# Side-chain requirements of an antibody Fv directed against YwpF

An arginine projects from a loop of the Bacillaceae protein YwpF, beside strands that mix hydrophobic and charged residues. This site was the target of an antibody Fv, whose heavy chain (HC) and light chain (LC) are each numbered sequentially. All structures and binding effects were computed from modelled interfaces rather than measured.

Target sequence: MKTFKIAGFYLAEQDEPQEIELLDGLIINREDDKRSWLIELFVHPKYEELFRELEKREDELKVQVLITHPNNDPALFSARVRELNTLEDGTSVLLEGRLRQMRNEYAKQVLSDLVGKGLSGENLVNTFNTHLKQRKNAPSPSVKET

Starting Fv: VH: QVQLQESGPGLVKPSETLSLTCTVSGFSRKFAFDHWVRQAPGKGLEWLGVIDTDGTTSYNTPFTSRLTISVDTSKNQFSLKLSSVTAADTAVYYCARWDGLLSYHWGQGTLVTVSS VL: EIVLTQSPDFQSVTPKEKVTITCRASQSVDSLLHWYQQKPDQSPKLLIKHSNKLVSGIPSRFSGSGSGTDFTLTINSLEAEDAATYYCQQLHGSQRTFGQGTKLEIK

Computed backbone of the complex, before any changes:
Amino acid sequence: MKTFKIAGFYLAEQDEPQEIELLDGLIINREDDKRSWLIELFVHPKYEELFRELEKREDELKVQVLITHPNNDPALFSARVRELNTLEDGTSVLLEGRLRQMRNEYAKQVLSDLVGKGLSGENLVNTFNTHLKQRKNAPSPSVKET
Amino acid sequence: QVQLQESGPGLVKPSETLSLTCTVSGFSRKFAFDHWVRQAPGKGLEWLGVIDTDGTTSYNTPFTSRLTISVDTSKNQFSLKLSSVTAADTAVYYCARWDGLLSYHWGQGTLVTVSS
Amino acid sequence: EIVLTQSPDFQSVTPKEKVTITCRASQSVDSLLHWYQQKPDQSPKLLIKHSNKLVSGIPSRFSGSGSGTDFTLTINSLEAEDAATYYCQQLHGSQRTFGQGTKLEIK
């Protein structure tokens, strides 16, 4: 079992990933036979309703996690919200997930999806680069200073 | 609420195996991490290791050759075995359940004395 | 292996004073550092998680700060009941190590 700090978290359920501003975050690689991970978030109370709706989902969420440093490429997980707790100055969210893909598999998937939507030429290249740039330019680690 | 209670012999002879059990009661989340920590008399806290509900363990490096932590989910128990004990292993032994960001529950501790 | 070194080992303090305890890690633990209070014959009690997050039910006179290798526990306006031993703990990676402890006594 290995524990690391989360530097950033994104919901990737829609075309553009939604950044979730973290007050704190912890990711645990359980190193079990199921290769499961726990993703623990401490978020501003404004996110509580969002995560309560996500908890009701029957299917897995697509999420992106910046592990340790904000400049790292995101790790991609399929995850479920397992627990929510209201605390004095925020909301604690526990997700259980599995690692879906390595860095290069994500880029390949993005390219394949854009080609499938009919993008080509400069439009394909520009849109592809925009998707990758958003991930590499994830927000600064302001959560660490609170 | 979650409660933990250590049980086992209070006296163990040198070179034998120290064996303790922690009984967990009360509701906790599905993903729990169960720890053993010890404290020699007049000394600080020393983390020994952790086990999860699937039996996956991590041990403090000096103990990897002597320490075994196991879980019996049917009894809501997890156990410690420390082999080849010496007087240096005399301590209060705590079991604990740490739920990541949420809660940290400790047993009351049990003194184990290693003496001939 | 990460070693946590606390300072001071012991401090005699006057009620109402501000008390500062430090914890230094031999390598970065980011913000993955806890502070515990332990009174004689009692189990440890978590005060501060992840460097600076006050645990629910802990008095607001306790606060924590720091990241990387240098961490501080502060007690603003010490109460008599705060006489105890204090431990830092890191949880970065696969190990969970404690500092050696800091004992506070009331003058």

Each variant was built on, and compared with, the best design so far, termed the template.

## 1. LC N52Q

With LC N52Q, predicted binding stayed about level, and the template was kept. Neither amide at this CDR-L2 position made lasting contact with YwpF.

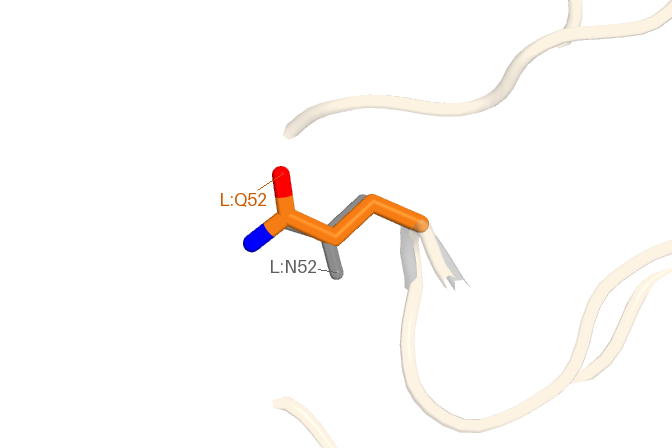
LC N52Q, with the old binder laid onto the new pose: old side chain gray, new orange, and no target residue (otherwise blue) near enough to draw. In every panel, a dashed line is a polar contact in that particular model; a bond that most other predictions lack is treated as absent in the text.

## 2. HC D54L and L102K

For HC D54L with L102K, the predicted outcome was a large loss of affinity. Asp54 in CDR-H2 had formed a salt bridge with target Arg30, and Leu102 in CDR-H3 had rested against target Asn85. The variant could not be placed reliably, so either the lost charge or the added one may have been responsible.

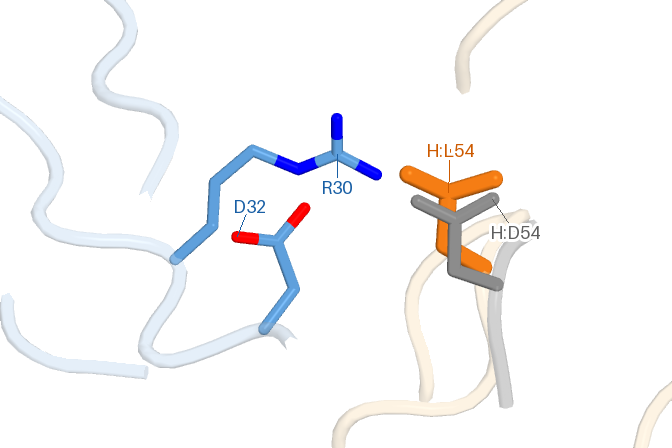
HC D54L, laid onto the earlier design's pose, with target Arg30 and Asp32.

## 3. LC L32W

LC L32W weakened the modelled interaction. Leu32 in CDR-L1 had fitted against target Thr3, Phe4, Lys5 and Leu26. No dependable pose emerged with tryptophan, whose indole was plausibly too large for that space.

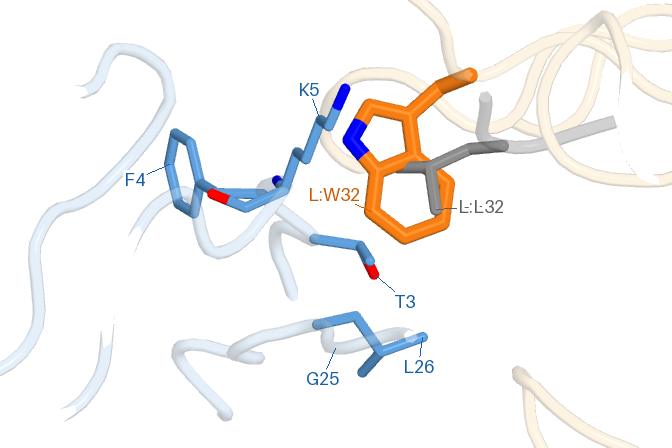
LC L32W with target Thr3, Phe4, Lys5 and Leu26.

## 4. LC S31W

As a result of LC S31W, predicted affinity fell sharply. Ser31 in CDR-L1 had only grazed target Lys5 and Asp24. Crowding therefore seemed likelier than lost contact, although the variant's placement was too uncertain to confirm it.

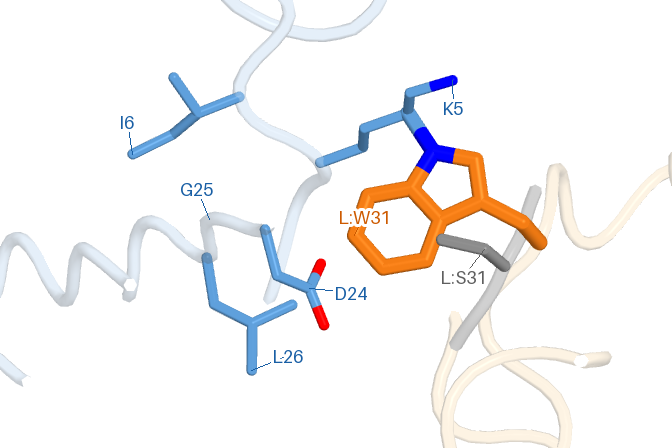
LC S31W with target Lys5, Ile6 and Asp24.

## 5. HC F31K and F33V

HC F31K with F33V sent computed binding steeply downward. In CDR-H1, Phe31 had lain against target Arg30, Leu38, Arg82 and Glu96, and Phe33 against target Met1, Ile28 and Leu38. The new complex was poorly defined, but removing both rings probably stripped away hydrophobic packing.

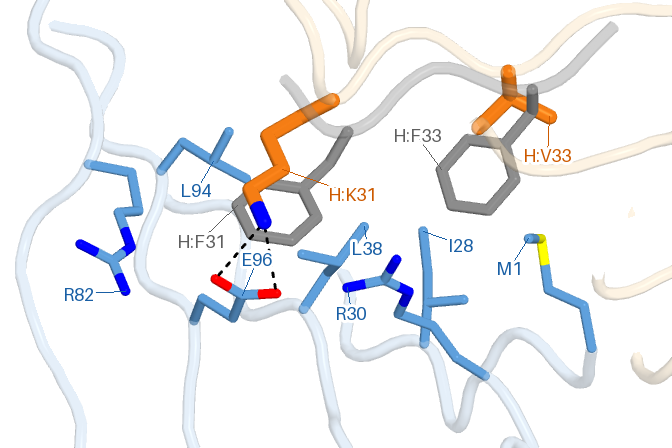
HC F31K and F33V with target Met1, Ile28, Leu38 and Arg82.

## 6. HC D54T and L101A

Carrying HC D54T and L101A, the Fv was predicted to bind much as before. Thr54 replaced the salt bridge to target Arg30 with a hydrogen bond. In CDR-H3, Ala101 gave up packing against target Glu40 and Leu41 but kept the backbone hydrogen bond to Glu40. These polar links may have sufficed; the template was unchanged.

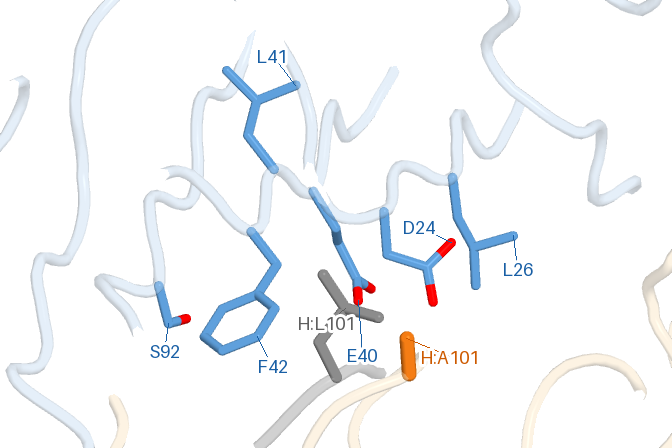
HC L101A with target Leu26, Glu40, Leu41 and Phe42.

## 7. HC R29N and T53Y

With HC R29N and T53Y, predicted binding dropped markedly. Arg29 in CDR-H1 had paired with target Glu40 and Glu83, whereas Thr53 in CDR-H2 had merely brushed target Arg30. Neutral asparagine cannot form salt bridges, but without a trustworthy pose, the bulky tyrosine remained equally suspect.

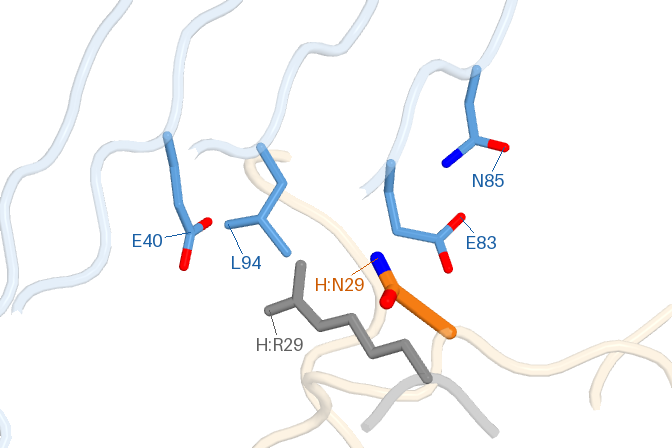
HC R29N with target Glu40, Glu83, Asn85 and Leu94.

## 8. HC V50Y and T53N

For HC V50Y with T53N, the prediction was a loss of affinity. Val50 in CDR-H2 had sat against target Met1, where tyrosine may not have fitted. The binding geometry was unresolved, and the effect of Asn53 could not be separated.

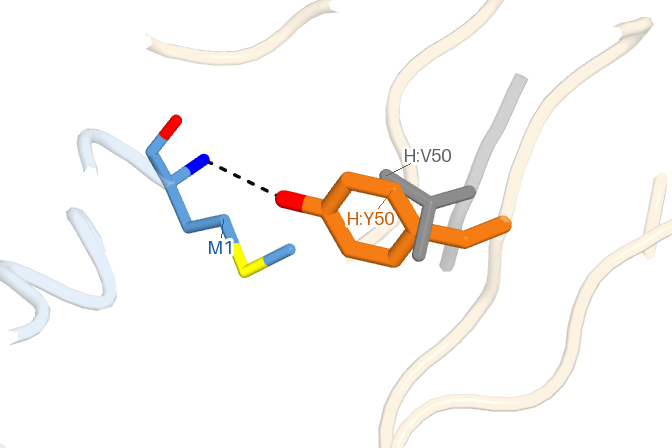
HC V50Y with target Met1.

## 9. HC T53N and LC G93S

HC T53N with LC G93S strengthened the modelled interaction, and this variant became the template. HC Asn53, like threonine, scarcely reached target Arg30. In CDR-L3, Ser93 lost glycine's backbone hydrogen bond to target Thr3 and lightly touched Met1.

Elsewhere, HC Leu101 gained packing against target Asp24 and Gly25, and LC Asp30 bonded to the backbone of target Lys5, while some HC contacts with target Met1 lapsed. The benefit may have come from this resettling and could not be assigned to either mutation.

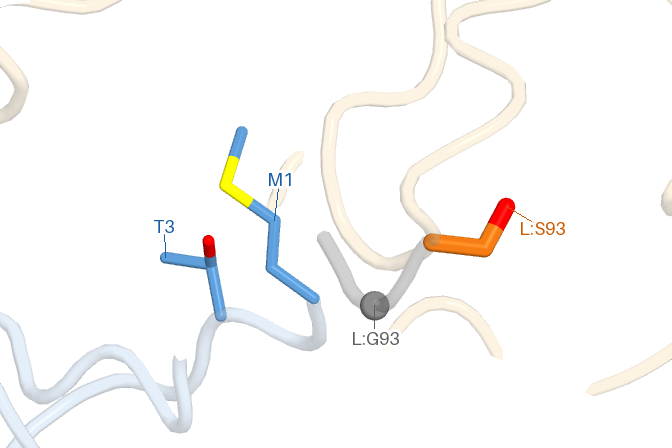
LC G93S with target Met1 and Thr3.

## 10. HC F31L

After HC F31L, predicted affinity roughly held, and the template stood. Phenylalanine had contacted target Leu38, Arg82, Leu94 and Glu96; leucine kept Leu94 and reached Glu40. An aromatic ring thus appeared dispensable when the side chain stayed hydrophobic.

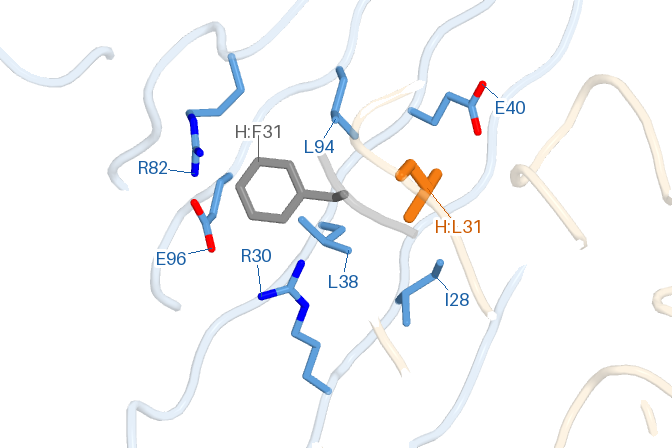
HC F31L with target Leu38, Glu40, Arg82 and Leu94.

## 11. HC T56I

HC T56I moved computed binding upward and was carried forward. Threonine at this CDR-H2 position had no stable partner, whereas isoleucine packed against target Arg30 and Asp32, presumably through its larger nonpolar surface. HC Phe31 also gained a backbone hydrogen bond to target Glu83, and HC Asp54 no longer lay near the like charge of target Asp32.

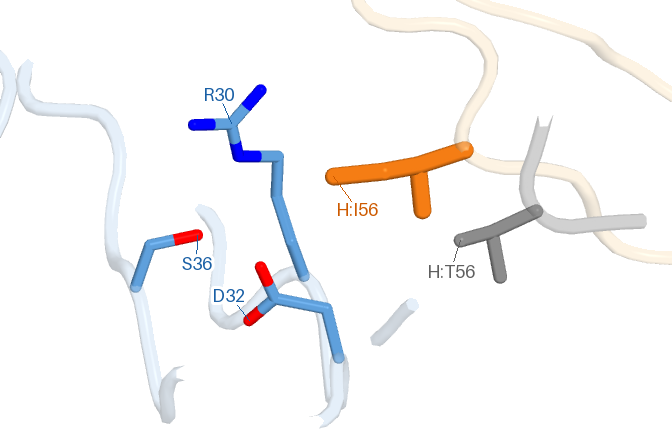
HC T56I with target Arg30, Asp32 and Ser36.

## 12. HC N53T and D99E

Once HC N53T and D99E were introduced, the Fv was predicted to bind more tightly, and both entered the template. HC position 53 made no persistent contact before or after reverting, and Glu99 in CDR-H3 only skimmed target Glu40, as aspartate had. LC Ser94 exchanged a backbone pairing with target Met1 for a hydrogen bond to Glu31, but the contacts did not clearly explain the gain.

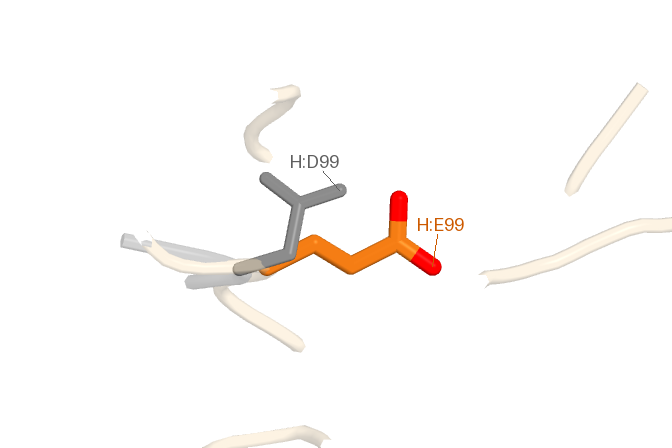
HC D99E, with no target residue near enough to draw.

## 13. HC F31Y and LC R96W

With HC F31Y and LC R96W, predicted binding stayed about where it was, and neither was retained. HC Tyr31 reproduced phenylalanine's packing against target Leu38, Arg82 and Leu94 and its backbone bond to Glu83. In CDR-L3, Trp96 lost arginine's hydrogen bond to target Thr3 and hardly met Met1.

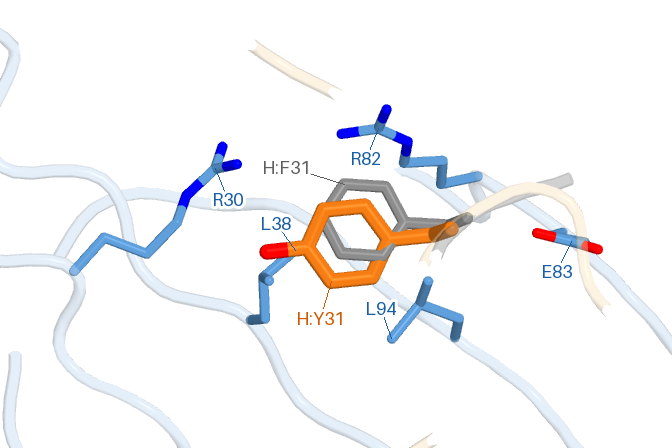
HC F31Y with target Leu38, Arg82, Glu83 and Leu94.

## 14. HC F31Y and I56V

For HC F31Y with I56V, the predicted outcome was essentially unchanged affinity, so the template remained. Tyr31 again mimicked phenylalanine, and Val56 preserved isoleucine's contacts with target Met1, Arg30 and Asp32. A smaller branched hydrophobe apparently served as well.

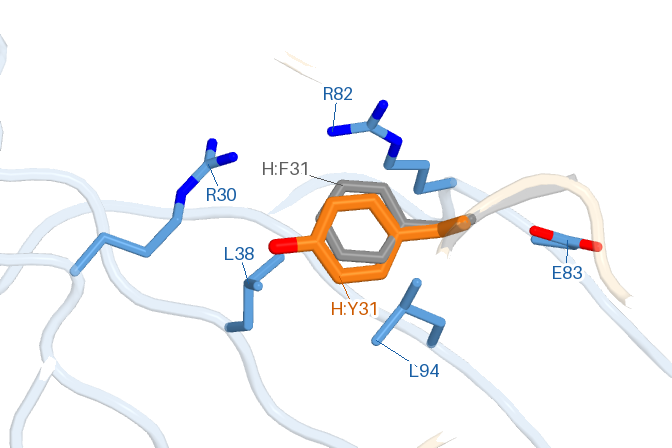
HC F31Y with target Arg30, Leu38, Arg82 and Leu94.

## 15. HC D54H and L101V

HC D54H with L101V greatly weakened the modelled interaction. His54 offered a hydrogen bond to target Arg30 in place of salt bridges to Arg30 and Arg82. Val101 still met target Gly25, Leu26 and Glu40 but lost Asp24, Leu41 and Phe42. Since threonine and alanine had been tolerated here on an earlier template, histidine's bulk, valine's branching or the altered context may have mattered more than lost charge or length.

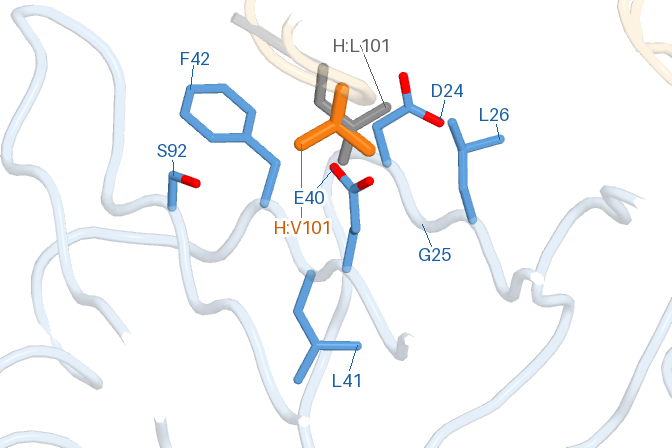
HC L101V with target Asp24, Leu26, Glu40, Leu41 and Phe42.

## 16. HC K30H and LC R96N

Following HC K30H and LC R96N, predicted affinity held approximately steady, and the template was kept. In CDR-H1, His30 lost lysine's packing against target Glu83 but retained the backbone hydrogen bond. LC Asn96 let go of target Thr3, a loss perhaps offset by a new salt bridge between LC Lys53 and target Asp24.

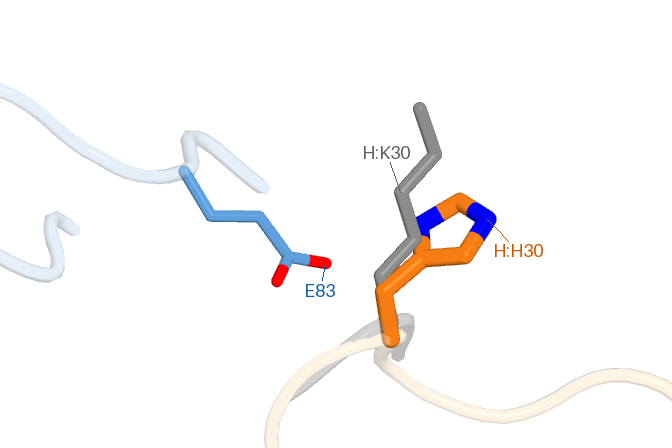
HC K30H with target Glu83.

## 17. HC F31Y and LC R96Q

HC F31Y with LC R96Q moved computed binding in no clear direction and was not adopted. HC Tyr31 kept phenylalanine's contacts and added a hydrogen bond to target Arg30, while LC Gln96 lost the bond to target Thr3. Neither bond seemed decisive, although their effects could have cancelled.

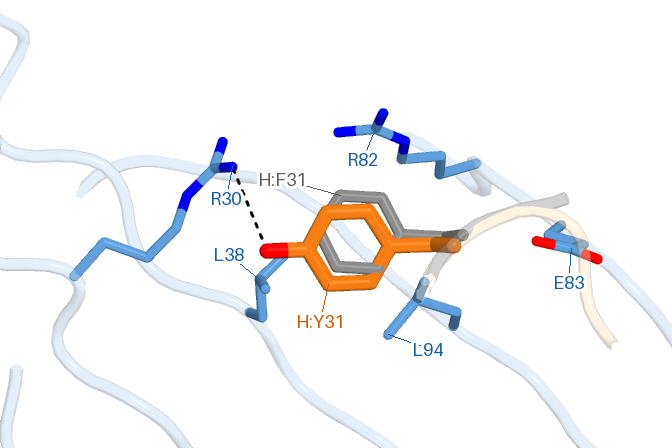
HC F31Y with target Arg30, Leu38, Arg82 and Glu83.

## The final design and the preferences of YwpF

Variant 12 was the best design overall, with predicted binding far stronger than that of the starting Fv. It carried HC T56I, HC D99E and LC G93S, HC position 53 having returned to threonine.

Final Fv: VH: QVQLQESGPGLVKPSETLSLTCTVSGFSRKFAFDHWVRQAPGKGLEWLGVIDTDGITSYNTPFTSRLTISVDTSKNQFSLKLSSVTAADTAVYYCARWEGLLSYHWGQGTLVTVSS VL: EIVLTQSPDFQSVTPKEKVTITCRASQSVDSLLHWYQQKPDQSPKLLIKHSNKLVSGIPSRFSGSGSGTDFTLTINSLEAEDAATYYCQQLHSSQRTFGQGTKLEIK

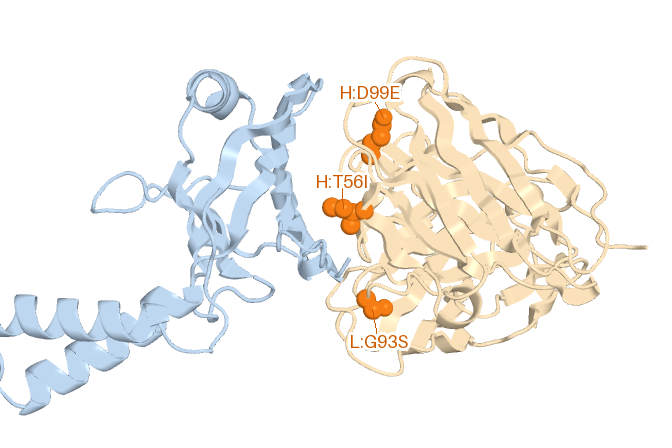
The final complex, with YwpF pale blue, the Fv pale orange and side chains differing from the start as orange spheres.

The predictions favored hydrophobic packing flanked by complementary charges. HC Phe31 and Phe33 covered the surface around target Leu38, with leucine or tyrosine also accepted at HC 31, and HC Leu101 spanned the strands bearing target Leu26 and Phe42. HC Arg29 paired with target Glu40, and HC Asp52 and Asp54 with target Arg30. The clearest single preference was for a branched hydrophobe at HC 56, against the target's Arg30 loop. LC Ser93 and HC Glu99 were favored only as parts of paired mutations, while LC 52, LC 96 and HC 30 appeared permissive.

The models disfavored tryptophan at LC 31 or 32, where the smaller serine and leucine suited the target's N-terminal strand. On the less certain evidence of paired mutations, they also argued against removing HC Arg29 or both HC Phe31 and Phe33, and against tyrosine at HC 50 or 53, leucine or histidine at HC 54, valine at HC 101 and lysine at HC 102.